Interface edits in a minibinder against a LysR-type helix-turn-helix protein

The starting design was a 93-residue minibinder modelled against an HTH lysR-type domain-containing protein from Thermoprotei.

Target: MMGKGVKVSFKVWLEYEGRPIIGVGGVKLLKLVDNTGSISKAAEEMGVSYKFAWSYIKSIEESLGVRIVKTYRGGKGGGFTKLTERGKKLVNFYDELLNNFHQIAKIFEDKSGKILDK

Starting binder: SDRAQLLRLAFRRAREGKIPARRFIRLMELMARIKSEEEPYALGDEIFDLLFGPPEEDAEDAEADSEEGIAAAFRRARELLGDDEDAAFLRER

Folding the sequences together gives this model.
Amino acid sequence: MMGKGVKVSFKVWLEYEGRPIIGVGGVKLLKLVDNTGSISKAAEEMGVSYKFAWSYIKSIEESLGVRIVKTYRGGKGGGFTKLTERGKKLVNFYDELLNNFHQIAKIFEDKSGKILDK
Amino acid sequence: SDRAQLLRLAFRRAREGKIPARRFIRLMELMARIKSEEEPYALGDEIFDLLFGPPEEDAEDAEADSEEGIAAAFRRARELLGDDEDAAFLRER
């Protein structure tokens, strides 16, 4: 299909009290933590250190004043880490917001053909 | 160090076409300004977004993202980093 008309590009991140707290990269990390049950595995999959991923998650929690991950300690053999209910809400809020931006962008891309009309 | 790992990751992802060349340069400018072991963590949100944002967030630029354009971006990154110890992997060849 030939691409006629303008492309609408955008970037979405959340801020709290004037500071960025999370964008698409951070949401990817949180989803991987919830899916794998492990910050270490999520970090490895993204190619960052455990310390970097952990510190990033803690910075979100400190900025918002709430917990977004919780570790459930196992007896023998360790435990696992999951998103808290608020962590899930944060991820779902971001995903819904991003989907809305995509829908709006598509509507205006469709309208942009009129810019090129004679 | 974590900064060194992030630099290696950035170059690898850019080489693999996962980071557009102009965004890679912006990431290298940010990394070149980091002066302490603590700063990468304070900028974690920005670093994550630059590393892992989908390429469609940036304008398409076939010339910049060509093989030659990527090579030019890597040369610019080396200039920005200079003799940085965390970028020693770039100077071992």

Nothing was measured in the laboratory: structures and outcomes alike were computed. Residues belong to the binder unless labelled as the target's, and the parent is the best design at the time.

From helix 1, D2 hydrogen-bonded to target S49, Q5 and L9 met target G47, and L6 lay against target F52. In helix 3, Y41 covered target K51, F52 and S55, while F48 sat among target G25, L29, V48, F52 and Y56. D49 hydrogen-bonded to the backbone of target V24 and G25, and the binder's own F52 rested on target M46 and V48. The following loop ran past target V24, K7 and K11.

1. With G44Q+F48L, predicted binding improved greatly. G44 had only grazed target F52 and Y56, whereas Q44 lay against both and hydrogen-bonded to their backbone and to target S55. L48 kept target G25, F52 and Y56 but gave up L29 and V48. Either the new bonds or a better fit of the smaller leucine could have been responsible. This variant became the parent.

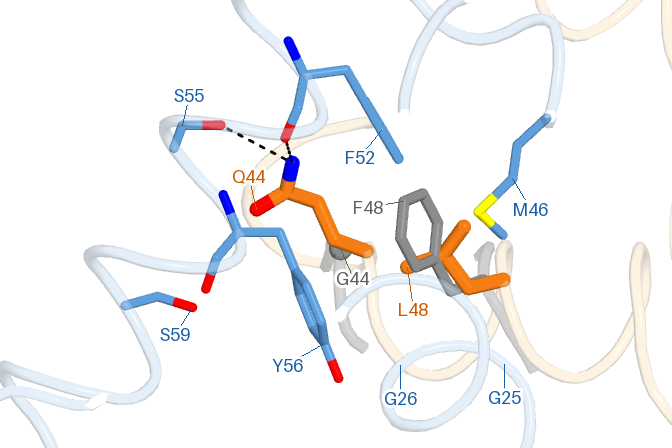
F48L+G44Q near target G25, F52, S55 and Y56, with old side chains gray, new ones orange and target residues blue. Only one of the repeated predictions is pictured each time, with dashes for its possible hydrogen bonds; the text goes by what most predictions agree on, which may be fewer bonds.

2. Once the binder acquired E57L+E60A, the complex was predicted to be far less stable. No reliable placement emerged. In the parent, E57 lay against target K11 and E60 brushed target K7, so removing both acids may have cost attraction to these lysines.

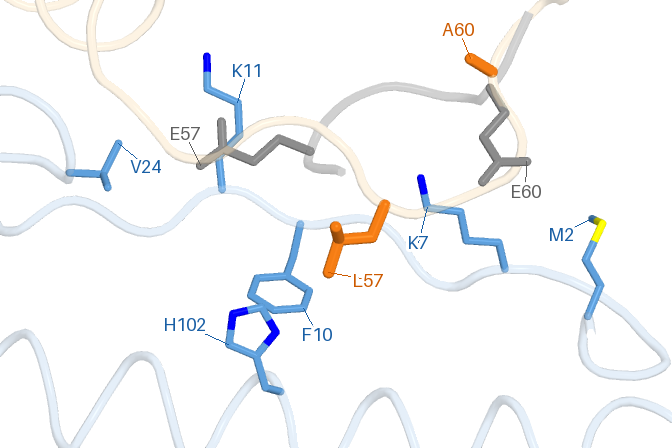
E57L+E60A laid onto the parent's pose, near target K7 and K11.

3. What P40V+E57L+D58S did was reduce predicted binding. V40 made fuller contact with target F52 than proline had, but L57 left target K11 and only skimmed target V8. The backbone bonds from positions 56 and 58 to target K7 both disappeared, suggesting that a loosened loop outweighed the added packing.

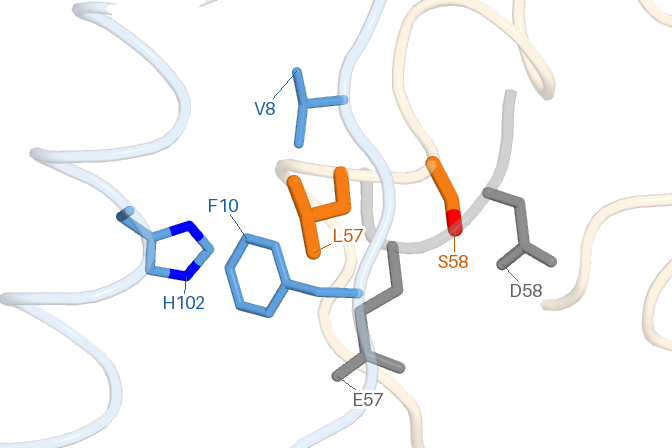
E57L+D58S near target V8 and F10, with the old binder laid onto the new pose.

4. The R12P+D49S mutant was expected to bind less avidly than the parent. D49 had hydrogen-bonded to the backbone of target V24 and G25, but serine reached only G25, and P54 lost target V24. A carboxylate suits exposed backbone amides, which may explain the decline. However, P12 also lost arginine's faint contact with target G47 and could have distorted helix 1.

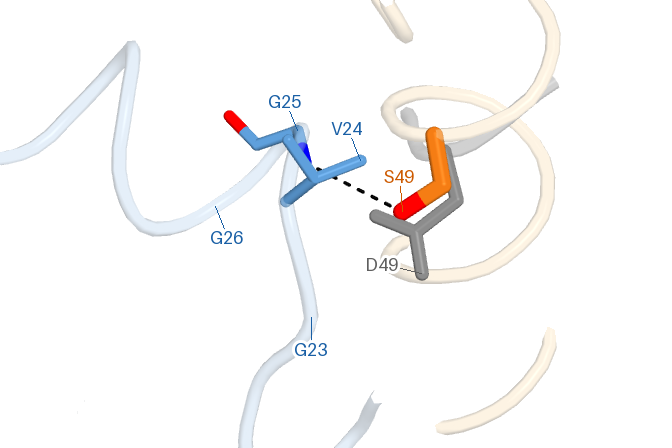
D49S beside target G23, V24 and G25.

5. L9Y+F52V was evaluated next and gave a far looser binder in the prediction. Its position on the target was uncertain. F52 had spanned target K28 and M46, which the short valine would probably struggle to do, and tyrosine may have been too bulky where L9 met target G47.

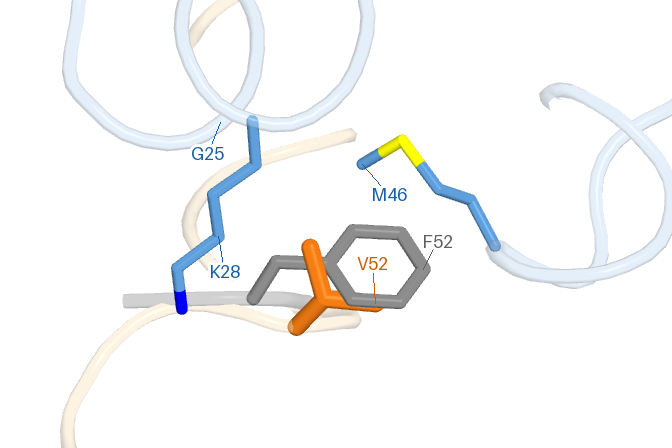
F52V near target G25, K28 and M46.

6. In the L6E+Y41F+A59E variant, the modelled hold on the target was much weaker, with no dependable pose. L6E put a charge where leucine had covered the ring of target F52, a plausible penalty. Y41F removed the hydroxyl from the ring lying on target K51, F52 and S55, while A59 had made no lasting contact.

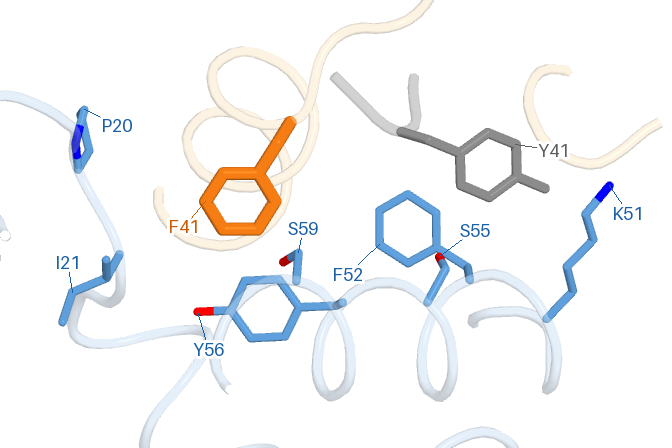
Y41F laid onto the parent's pose, near target K51, F52 and S55.

7. With L48G+F52H, predicted binding suffered severely, and the binder found no settled position. Glycine removed the side chain that had filled the space between target G25, F52 and Y56, and histidine offered a more polar ring to target K28 and M46. Both edits probably eroded the hydrophobic centre of the interface.

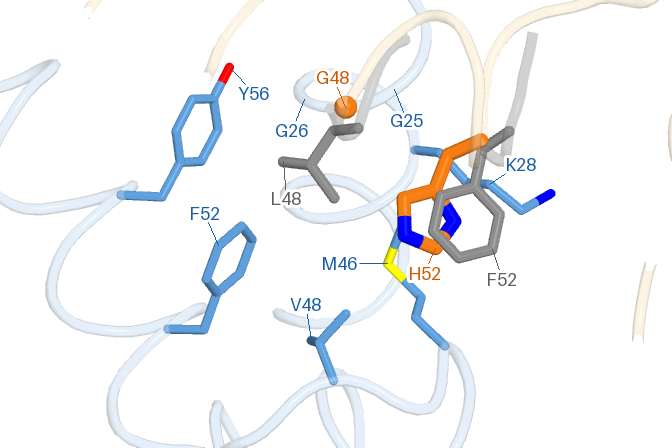
L48G+F52H laid onto the parent's pose, near target G25, K28, M46, F52 and Y56.

8. Given L6F+E57I, the complex was computed to be far less stable. F6 added target V48 to its contact with target F52, and I57 traded target K11 for packing and a backbone bond with target F10. Meanwhile, Q5 lost target S49, and Q44 lost its bonds to target S55 and the target F52 backbone. The larger residues may have gained their contacts by displacing others.

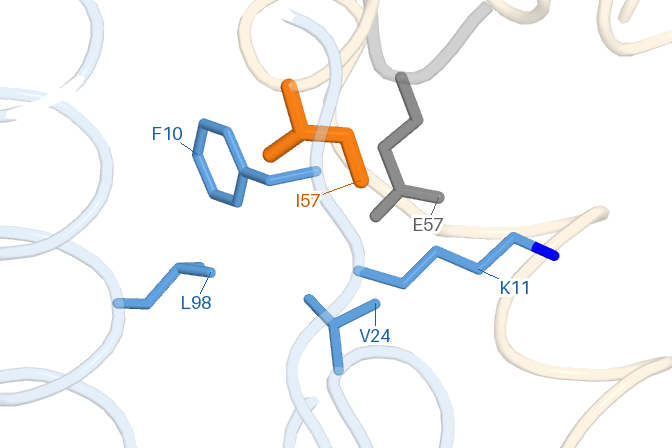
E57I near target F10 and K11.

9. The effect of Y41F+E56K+E57R was a large reduction in predicted binding. F41 left target K51, F52 and S55 for target P20, I21, Y56, S59 and I60, and Q44 lost its bonds to the target backbone. K56 lost the bond to target K7, and R57 lost target K11. Repulsion from these lysines was a likely contributor, although the shift at position 41 could also have mattered.

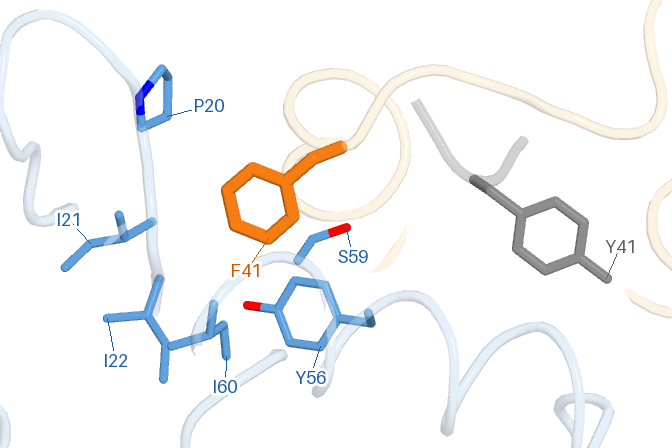
Y41F near target P20, I21, Y56 and I60, with the old binder laid onto the new pose.

10. The D45E+E57I mutant was predicted to bind less avidly than the parent. D45 had hardly reached the target, whereas E45 lay on target P20 and I22 and hydrogen-bonded to target Y56 and the G23 backbone. I57 stayed on target K11 and gained a backbone bond to target S9. D49, however, exchanged its bonds to target V24 and G25 for a salt bridge with target K11, apparently a poor trade.

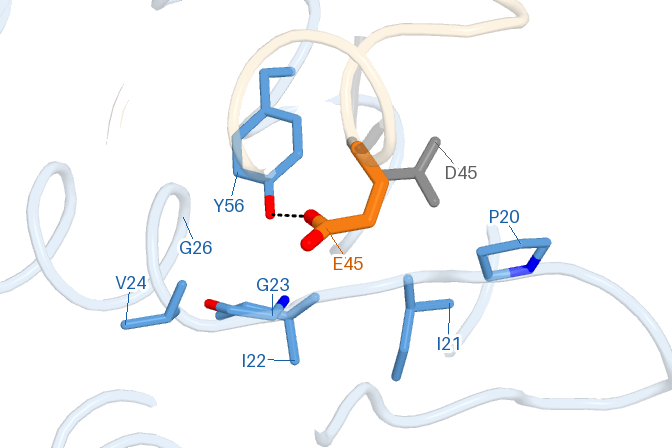
D45E near target P20, I22, G23 and Y56.

11. The binder carrying D2E+P40G+L48Q was modelled as far looser than the parent and could not be placed reliably. Glutamine brought a polar amide to leucine's site against target F52 and Y56, which was probably unfavorable. D2E also lengthened the partner of target S49, and P40G added flexibility at a position just touching target F52.

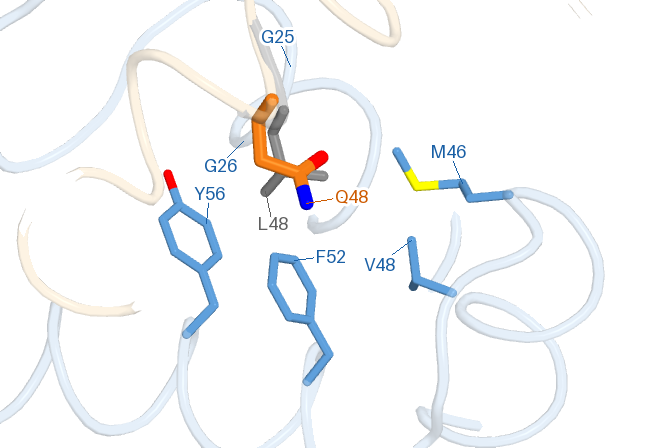
L48Q laid onto the parent's pose, near target G25, F52 and Y56.

12. In the Q44P+D45G+D83N variant, the predicted hold on the target was essentially unchanged. P44 still lay against target F52 and Y56 without glutamine's hydrogen bonds, suggesting that those bonds were dispensable. G45 merely grazed target Y56, and position 83 stayed off the interface. L6 gained target V48 and I47 regained target F52, perhaps in compensation. The parent was retained.

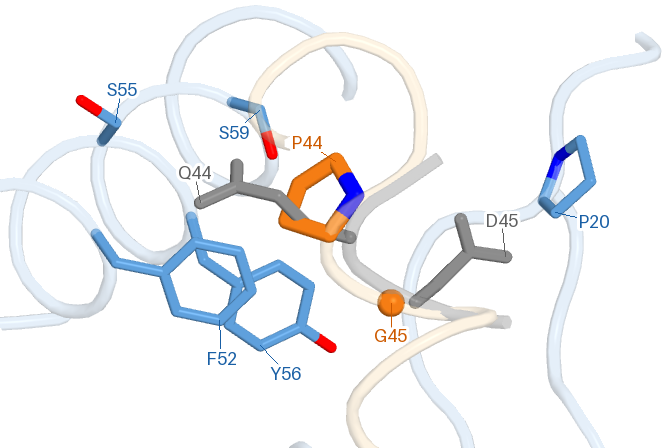
Q44P+D45G near target F52, S55 and Y56.

13. With Q44G+D45G+E60A, predicted binding improved. Glycine again replaced the packing and bonds of Q44 with light contact on target F52 and Y56, and I47 returned to target F52. G45 brushed target Y56, and A60 lost glutamate's slight contact with target K7. Small residues may have let helix 3 seat better, though no edit was isolated. Doing well without Q44 pointed to F48L as the useful edit in variant 1. This design became the parent, carrying D45G, F48L and E60A relative to the start.

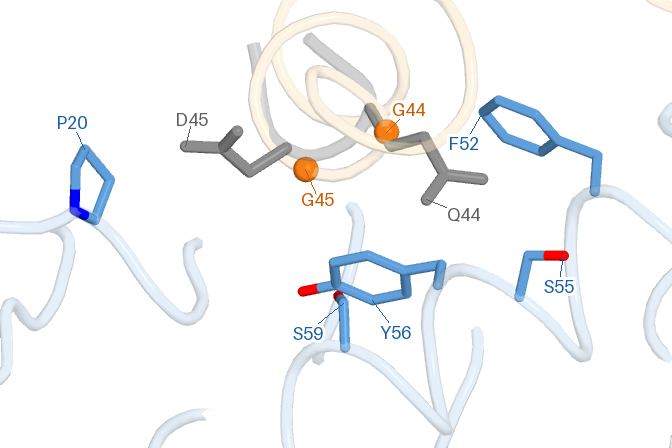
Q44G+D45G near target F52, S55 and Y56.

14. After L6P+Y41E+L48M, the complex was expected to be far less stable, and no trustworthy pose was obtained. All three original residues had lain against target F52. Proline probably disturbed helix 1, glutamate replaced an aromatic face with a charge, and the milder change to methionine could not be judged separately.

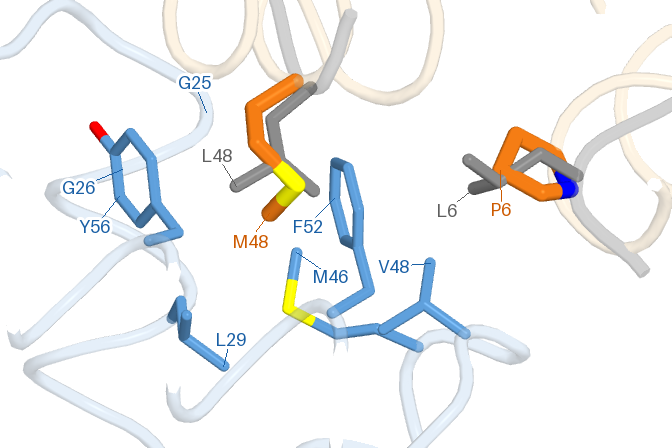
L48M+L6P near target G25, V48, F52 and Y56.

15. What G45D+L48F+A59E did was sharply reduce predicted binding, leaving the binder's placement unresolved. It restored the starting residues at 45, beside target Y56, and at 48, against target G25, F52 and Y56. The result fitted a preference for leucine, but the starting design had docked with both residues. A59E, also present in variant 6, may therefore have contributed, although A59 had no steady contact to explain this.

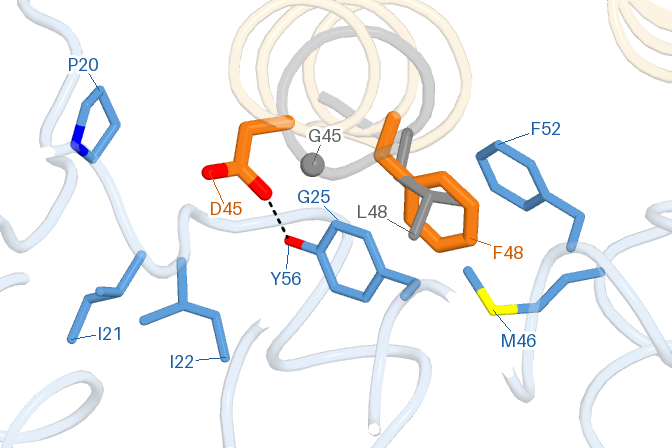
L48F+G45D near target P20, G25, F52 and Y56.

16. The D2S+F52L+D58N mutant was expected to bind far less avidly than the parent and had no convincing pose. Leucine removed the flat ring that had rested on target K28 and M46. The other edits neutralized acids at target S49 and near target K7, so the cause remained open.

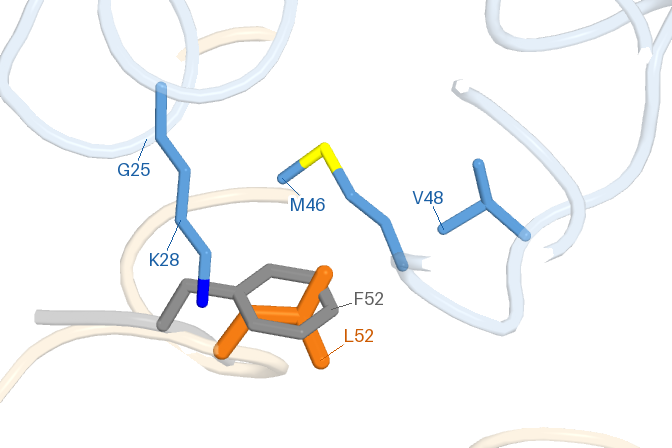
F52L near target G25, K28 and M46.

17. D2S+Y41W gave a binder predicted to be about as tight as the parent. S2 kept the hydrogen bond to target S49, making D2S a less likely cause of the loss in variant 16. W41 retained tyrosine's contacts with target K51, F52 and S55 and added target Y56. The site seemed to accept a larger ring without rewarding it, and the parent was retained.

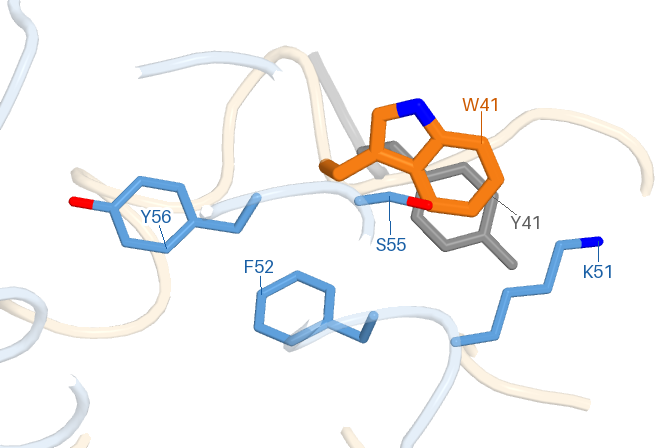
Y41W against target K51, F52, S55 and Y56.

18. In the D2P+L9E+F52L variant, the computed hold on the target was much weaker. P2 lay on target S49 and K51 without the former hydrogen bond. E9 put a charge where leucine had met target G47, and Q5 moved its backbone bond from target G47 to V48. L52 kept target M46, touched target G25 and made a backbone bond to target K28, but no longer packed on that lysine. This again suggested a need for the ring, although the helix 1 edits could have shared the cost.

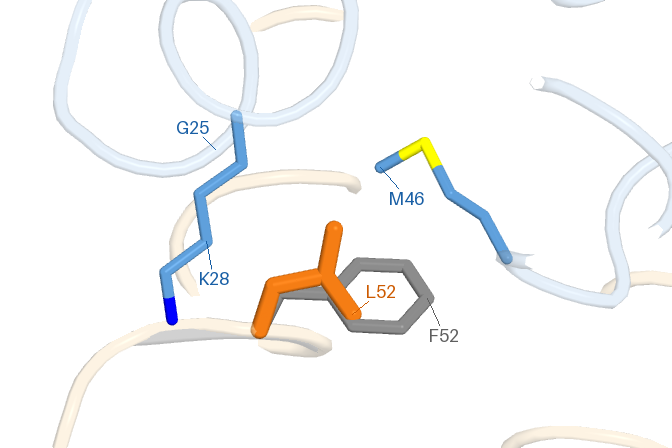
F52L beside target G25, K28 and M46.

The best design overall was variant 13, which combined D45G, F48L and E60A. It was predicted to bind far better than the starting design, with a confidently modelled interface, although R26 lay close to the like-charged target K11.

Final binder: SDRAQLLRLAFRRAREGKIPARRFIRLMELMARIKSEEEPYALGGEILDLLFGPPEEDAADAEADSEEGIAAAFRRARELLGDDEDAAFLRER

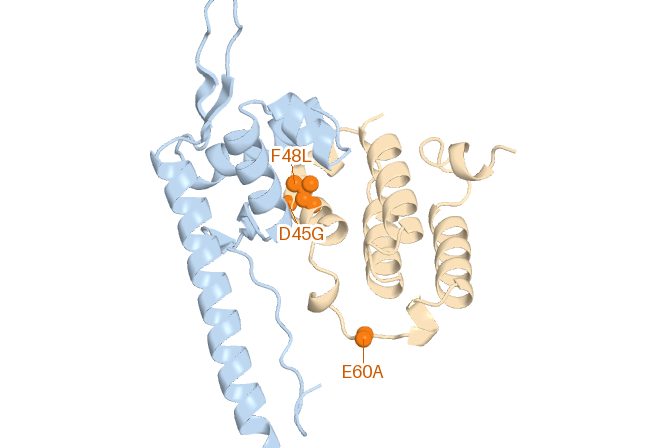
The final complex, with the target pale blue, the binder pale orange and side chains that differ from the start as orange spheres.

The predictions favored a hydrophobic centre built around target F52 and Y56, with leucine at binder position 48, supported by L6, I47 and tyrosine or tryptophan at 41. They favored phenylalanine at 52 against target K28 and M46, leucine at 9 against target G47, and small residues at 44 and 45. Among polar contacts, they favored aspartate at 49 for the target V24 and G25 backbone, and aspartate or serine at 2 for target S49. Glutamate at 57 near target K11 also appeared preferable, since every variant replacing it fared worse.

The predictions disfavored charged or polar residues at the hydrophobic positions, proline in helix 1, positive charge in the loop facing target K7 and K11, and new contacts that displaced the backbone bonds of D49. Because every variant combined edits, these preferences remain inferences about individual positions.